Designing a minibinder against a Xenopus kinase

The target is serine/threonine-protein kinase N2-like from Xenopus, possibly a single domain of it.

Target sequence: MDQPTAFAGVLREQRILLLAKKENCHFLTRLFASFSTEHYICLAMEFVEGGDLASHLVRNGMSQERTRFYSACIVLGLQFLHDRNITHRDLKLENVLLDRDGYAKITDFGISKEGMSFTDRSQTQCGTLPYMAPEMFTQYPYTRSVDWWGLGVCIYLMRLSQVSALQ

Starting binder sequence: QSILKIEVFFDNGERVVLKSYAKEGFIDEIIEGLKKLADEYDSNLKAIFEYEEDGKIKKEEKKIPSKKKKKKKKKK

Computed backbone of the complex, before any changes:
Amino acid sequence: MDQPTAFAGVLREQRILLLAKKENCHFLTRLFASFSTEHYICLAMEFVEGGDLASHLVRNGMSQERTRFYSACIVLGLQFLHDRNITHRDLKLENVLLDRDGYAKITDFGISKEGMSFTDRSQTQCGTLPYMAPEMFTQYPYTRSVDWWGLGVCIYLMRLSQVSALQ
Amino acid sequence: QSILKIEVFFDNGERVVLKSYAKEGFIDEIIEGLKKLADEYDSNLKAIFEYEEDGKIKKEEKKIPSKKKKKKKKKK
Repeated sequence: MDQPTAFAGVLREQRILLLAKKENCHFLTRLFASFSTEHYICLAMEFVEGGDLASHLVRNGMSQERTRFYSACIVLGLQFLHDRNITHRDLKLENVLLDRDGYAKITDFGISKEGMSFTDRSQTQCGTLPYMAPEMFTQYPYTRSVDWWGLGVCIYLMRLSQVSALQ
Repeated sequence: QSILKIEVFFDNGERVVLKSYAKEGFIDEIIEGLKKLADEYDSNLKAIFEYEEDGKIKKEEKKIPSKKKKKKKKKK
């Protein structure tokens, strides 16, 4: 008889989402409810009407003012996580959603790392190759700064779209 | 047939998206979980299942009534 195993990543994401809900953080997606079946855990996530930022970029392009605004939203979301010793580790445009008020929200915490203070380090290679900090590919441990590298890539891609639109 | 997306609508217009962390989704088990959700929020639910069949994207609607609307606490 097969049944889903409890996933550490699923439980981690649930904890992070519950924390964001408890503390009313507007820059992370919120967990509306969670429930279990015999085989898996389901997370009922807030529907974020604007979709993800990667799709938005493709459909609508990106102005310099929007780049700055969305970057600020992401900074606030990362600051919320980092202040609580959580590193996202997979920050990318697909993991940033736009709500109906135009705010950006960070989502997808399945490979986040809890208990990672400013001085703590990790060696696990994870995330999405184009967004991964260079130190994540070395034998040397990395810090929470990998999230700021991921933000840097997000900003680069948003600005590249501005250049393409000028041609 | 693989499930691509599940959206759930509450009576008050609220919408949520289900994210499953199992490699295999059982629609009947998801519906049982949604029955519990409907009861918890005292709301009928409308679940829209989007899936791929024969290379085409299809949608299916399931209505999930709330038992708590009548406030019956039935124990068998």

Every structure and outcome here comes from prediction, and none from measurement.

1. Q: The starting binder is the first template, the best design so far on which each trial builds. What does S to I at position 20, in its second strand, do? A: It ranks about the same. Binder S20 only grazes target Y40 and I41, whereas I20 rests against target C42. Binder L18 and E29 gain packing, but E29 loses a hydrogen bond to target H39 and binder Y21 leaves target L43. These changes may cancel, and the template stays.

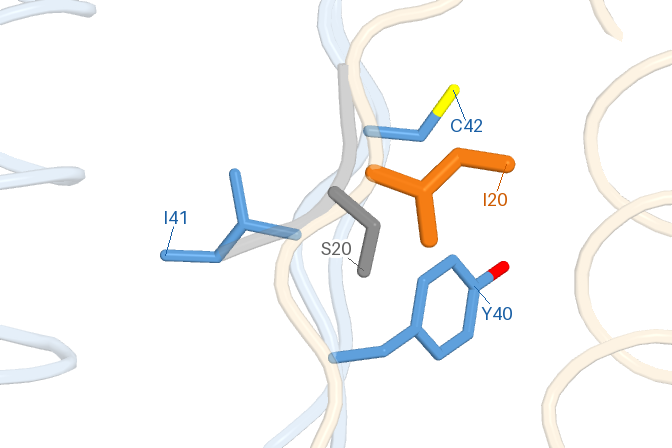
S to I at position 20 near target Y40, I41 and C42, with the old side chain gray, the new one orange and target residues blue. Only one of the repeated predictions is pictured each time, with dashes for its possible hydrogen bonds; the text goes by what most predictions agree on, which may be fewer bonds.

2. Q: What follows from L to R at position 18, in the same strand? A: The design ranks worse and is dropped. Binder L18 lies against target F35 and A44, while the arginine version cannot be placed reliably. A charged side chain probably suits this nonpolar patch poorly.

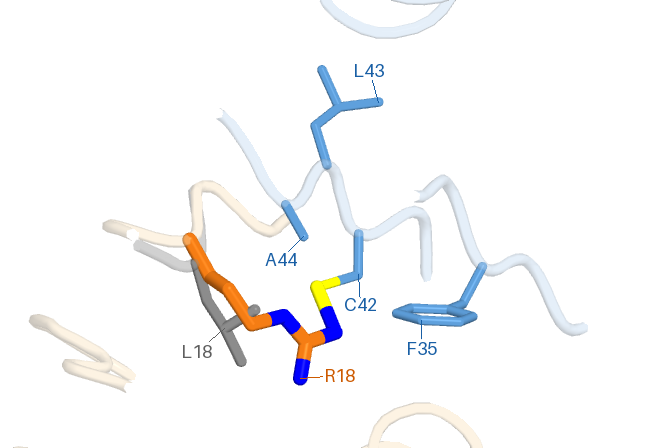
L to R at position 18, with target F35, C42, L43 and A44.

3. Q: How do R to H at position 15 and A to S at position 22, in the second strand, fare with E to G at position 24, in the following loop? A: The modelled interaction gets stronger. Binder H15 keeps the arginine's contact with target F47 and adds a hydrogen bond between their backbones. Binder S22 still touches target Y40 and now bonds to the backbone of target H39. Binder G24 makes a backbone hydrogen bond to target Y40, which the glutamate hardly reaches. The added bonds may explain the gain, though no substitution is tested alone. All three enter the template.

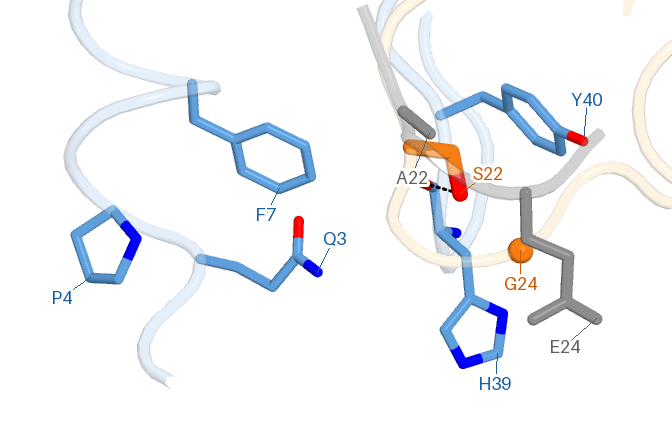
A to S at position 22 and E to G at position 24, with target F7, H39 and Y40.

4. Q: What about E to A at position 14, V to D at position 16 and V to L at position 17, all in the second strand? A: This design comes out far behind in the prediction and is discarded. In the template, binder E14 touches target F32, binder V16 nestles among target F32, A44 and M45, and binder V17 pairs with the backbone of target M45. The variant yields no dependable complex. Burying aspartate's charge at position 16 is a plausible cause, but it is not isolated.

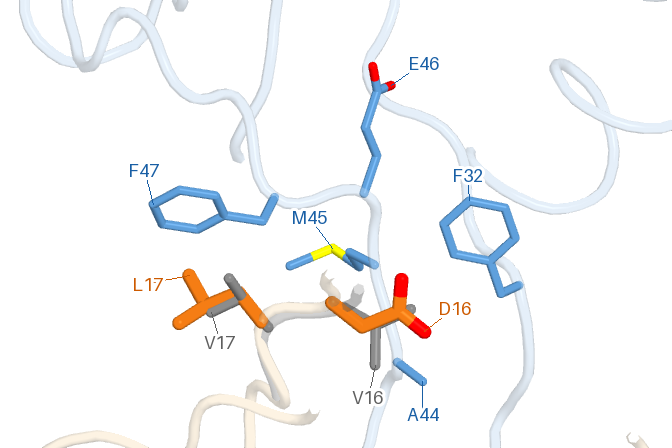
V to D at position 16 and V to L at position 17, with target F32, A44, M45 and F47.

5. Q: What is the effect of L to G at position 34, in the binder's helix? A: It is computed to be unfavorable, so leucine stays. Binder L34 leans on target F35, which glycine scarcely reaches, and binder H15 and S22 lose their hydrogen bonds to target F47 and H39. Besides removing a nonpolar side chain, glycine may loosen the helix and unsettle the fold.

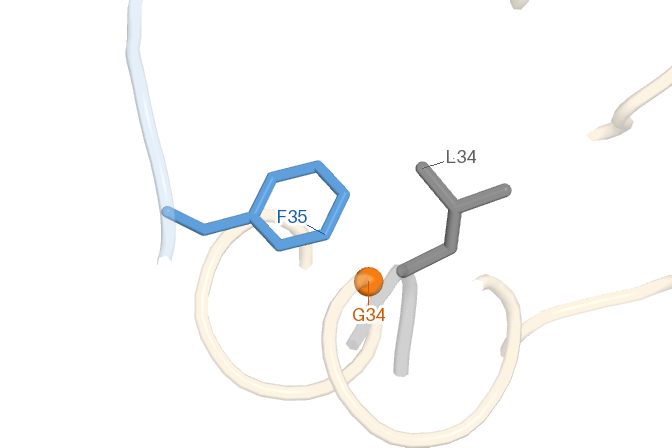
L to G at position 34, with target F35.

6. Q: How does K to T at position 23, in the loop, compare? A: It comes out ahead in the prediction and joins the template. Binder K23 touches target Q3, whereas T23 meets target F7 and pairs its backbone with that of target H39. The small, branched side chain may help extend the strand pairing, apparently outweighing hydrogen bonds lost from binder S22, G24 and F26.

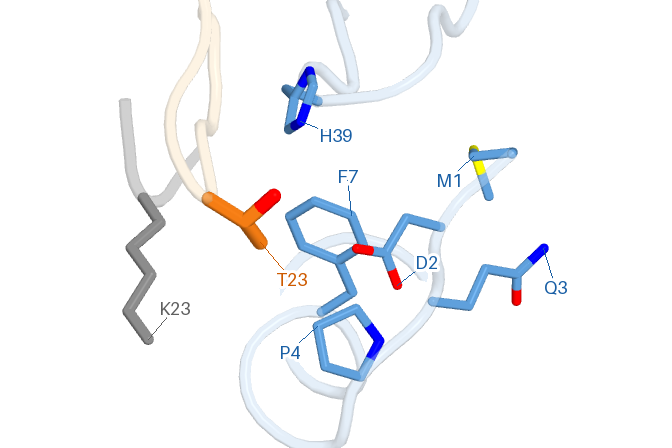
K to T at position 23, with target Q3, F7 and H39.

7. Q: What happens with L to F at position 37, in the helix? A: The modelled interaction gets weaker, and the template is unchanged. Binder L37 sits against target F35. The new ring reaches target F32, A33 and A44 instead, and binder E14 loses contact with target F32. Although it touches more residues, the rigid ring seems to fit less well than leucine.

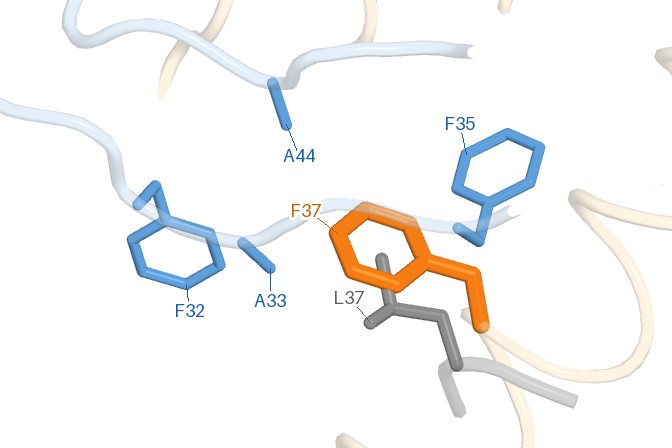
L to F at position 37, with target F32, A33, F35 and A44.

8. Q: What comes of E to I at position 14, in the second strand, plus E to I at position 29 and I to V at position 30, in the helix? A: By the model, the design is far less likely to bind, and it is set aside. Binder position 14 touches target F32 either way. Binder E29 hydrogen-bonds to target T37 and H39, while I29 retains only packing against target Y40. The shorter binder V30 gives up its own contact with that tyrosine. Losing the polar network may matter most, even though it removes a like charge near target E38, but the effects cannot be separated.

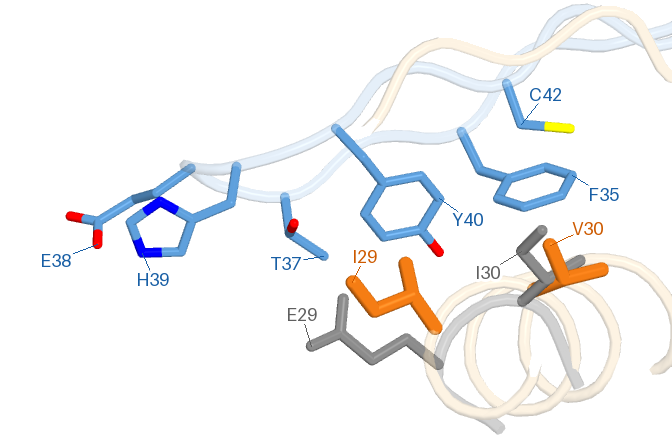
E to I at position 29 and I to V at position 30, with target F35, T37, E38, H39 and Y40.

9. Q: Where do E to N at position 14 and K to S at position 19, in the second strand, lead alongside Y to V at position 41, in the helix? A: The combination ranks worse and is not kept. Binder S19 preserves backbone pairing with target L43 but loses lysine's salt bridges to target E13 and D108. Binder N14 only brushes target F32, and binder V41 lacks tyrosine's contacts with target F32 and A33. The missing charge pairing is a likely contributor, though unproven.

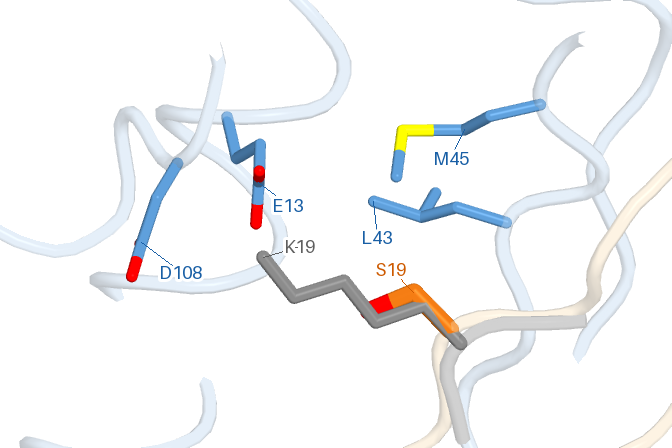
K to S at position 19, with target E13, L43, M45 and D108.

10. Q: What results from S to I at position 20, F to N at position 26 and I to M at position 30, spanning strand, loop and helix? A: The set is computed to be favorable and becomes part of the template. Binder I20 presses against target Y40 and C42, which serine only skims. Binder M30 keeps isoleucine's contact with target Y40 and adds target F35 and C42. Binder N26 makes a backbone hydrogen bond to target Y40, replacing a glancing contact. Since I20 alone is neutral in trial 1, the gain may come from its partners, or from I20 and M30 jointly covering one nonpolar patch.

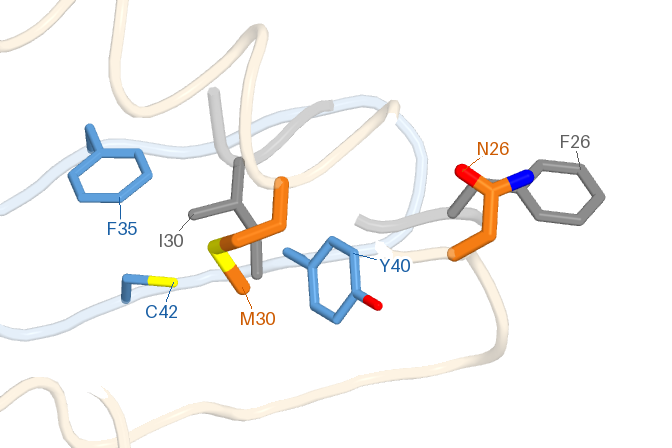
I to M at position 30 and F to N at position 26, with target F35, Y40 and C42.

11. Q: How does S to Q at position 22, in the second strand, do with L to I at position 34 and Y to H at position 41, in the helix? A: The prediction is about level, so the template stands. Binder Q22 touches target Y40 as serine does. Binder I34 largely withdraws from target F35, and binder H41 keeps target F32 but loses A33. A new hydrogen bond from binder K36 to the backbone of target S36 may offset the thinner packing.

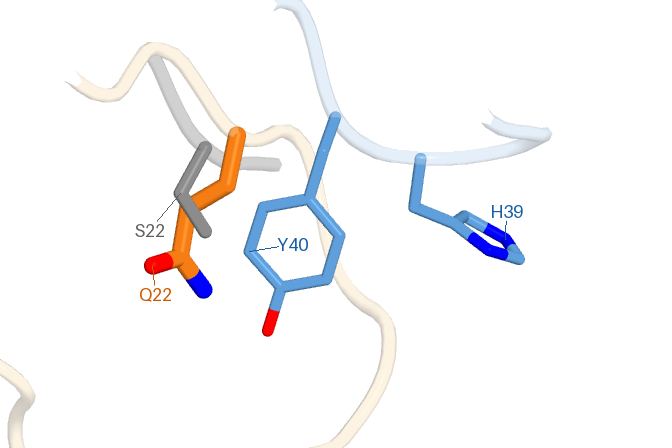
S to Q at position 22, with target H39 and Y40.

12. Q: What does I to V at position 27, early in the helix, do? A: The modelled interaction is essentially unchanged, and valine is not adopted. Both side chains make only marginal contact with target Y40, so trimming one carbon probably matters little. Binder Y41 gains a hydrogen bond to the backbone of target F32 without evident benefit.

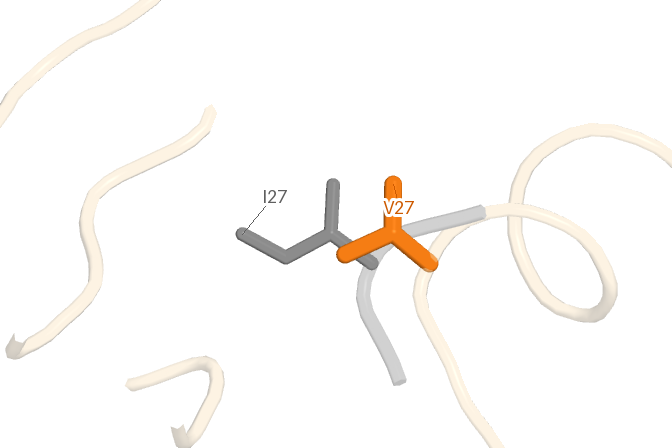
I to V at position 27, with no target residue near enough to be drawn.

13. Q: What about E to I at position 14, in the second strand, with I to L at position 27 and Y to Q at position 41, in the helix? A: This design is more likely to bind, by the model, and becomes the template. Binder I14 lies against target F32 as glutamate does, perhaps offering the ring a better nonpolar partner. Binder L27 has no lasting target contact, and binder Q41 trades packing on target F32 and A33 for a faint touch of A33. Binder K36 gains a bond to the backbone of target S36. The contacts explain the gain only partly.

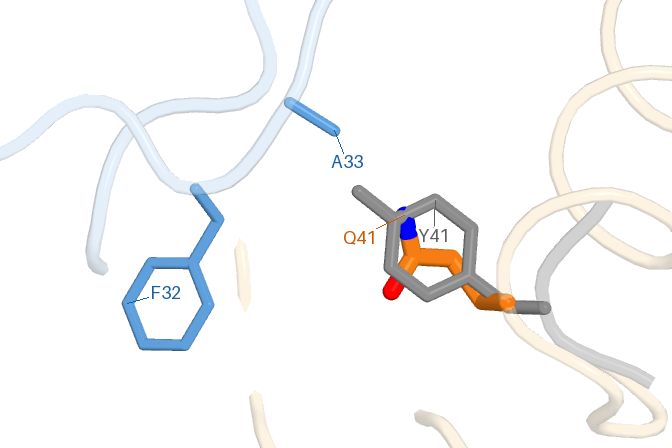
Y to Q at position 41, with target F32 and A33.

14. Q: How do E to I at position 7, Y to R at position 21 and L to D at position 37 fare, in the first strand, second strand and helix respectively? A: They rank far worse, and none is kept. Binder E7 is peripheral, but binder Y21 covers target V10 and L43, hydrogen-bonds to target E13 and pairs with the backbone of target I41, while binder L37 meets target F35. No trustworthy arrangement emerges for the variant. Putting charges at two nonpolar contacts is a reasonable explanation.

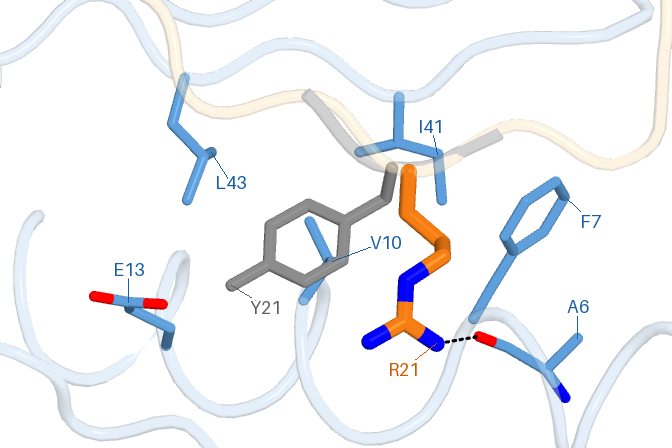
Y to R at position 21, with target V10, E13, I41 and L43.

15. Q: What follows from I to Y at position 20, in the second strand, with L to W at position 37 and Q to Y at position 41, in the helix? A: The modelled interaction gets much weaker, so the template holds. Binder Y20 keeps isoleucine's partners, target Y40 and C42. Binder W37 adds target A33 and A44 to F35, and binder Y41 settles against target A33. However, hydrogen bonds from binder Y21 and K36 to target E13 and S36 disappear. The large rings may crowd the interface, in keeping with trial 7.

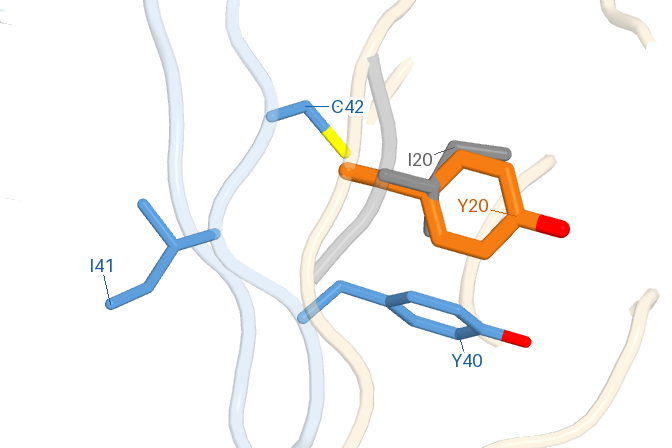
I to Y at position 20, with target Y40, I41 and C42.

16. Q: What happens with L to V at position 18, G to H at position 25 and L to T at position 37, across strand, loop and helix? A: The set is computed to be highly unfavorable and is dropped. Binder V18 keeps target A44 but exchanges target F35 for C42, and binder T37 hardly reaches that phenylalanine. Binder H25 adds a backbone hydrogen bond to target Y40 that glycine lacks. Shortening both leucines probably leaves target F35 poorly covered, though neither change is isolated.

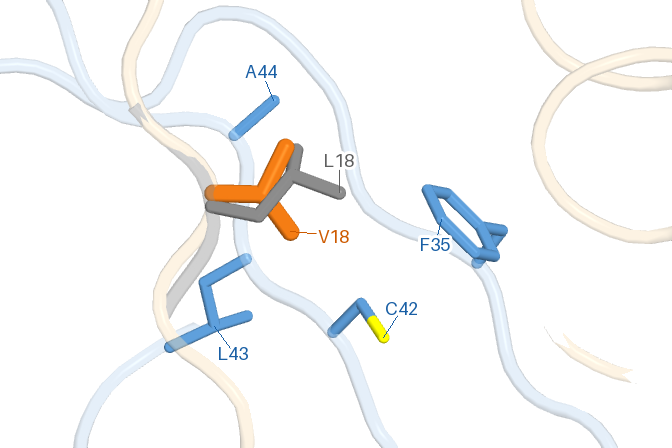
L to V at position 18, with target F35, C42, L43 and A44.

17. Q: How does L to M at position 34, in the helix, compare? A: It ranks about equally, and the template keeps leucine. Both side chains rest on target F35, suggesting that a similarly sized nonpolar residue serves as well.

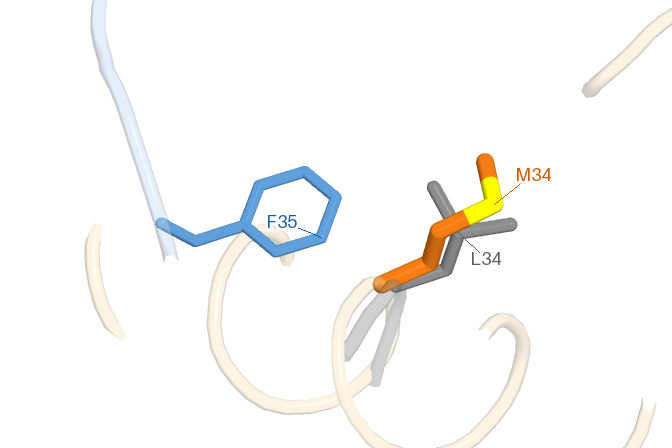
L to M at position 34, with target F35.

The best design is the template from trial 13, which also carries the substitutions of trials 3, 6 and 10. It ranks far better than the start, and its interface is predicted with confidence.

Final binder sequence: QSILKIEVFFDNGIHVVLKIYSTGGNLDEMIEGLKKLADEQDSNLKAIFEYEEDGKIKKEEKKIPSKKKKKKKKKK

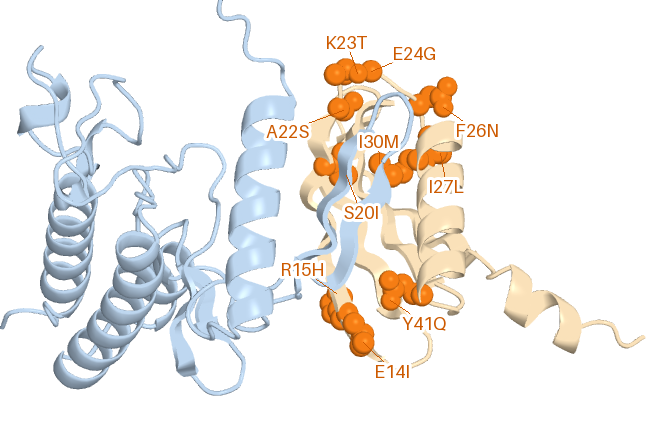
The whole final complex, with the target pale blue, the binder pale orange and side chains that differ from the start as orange spheres.

For this target, the predictions favor a binder strand that pairs with the target's backbone, joining binder positions 15, 17, 19, 21 and 23 to target F47, M45, L43, I41 and H39. Nonpolar side chains pack alongside it: binder I14 and V16 at target F32, binder L18, M30, L34 and L37 around target F35, and binder I20 and M30 at target Y40 and C42. Threonine is favored over lysine at binder position 23, beside target F7.

The favored designs also keep binder K19 near the acidic target E13 and D108, binder Y21 against target V10 and E13, and binder E29 bonded to target T37 and H39, although the evidence for these comes from combined substitutions. Binder positions 27 and 41 appear more tolerant. The predictions argue against charge at binder position 18 and probably at 16 and 37, against glycine at 34, and against replacing the leucine at 37 with an aromatic ring or, less certainly, a small polar side chain.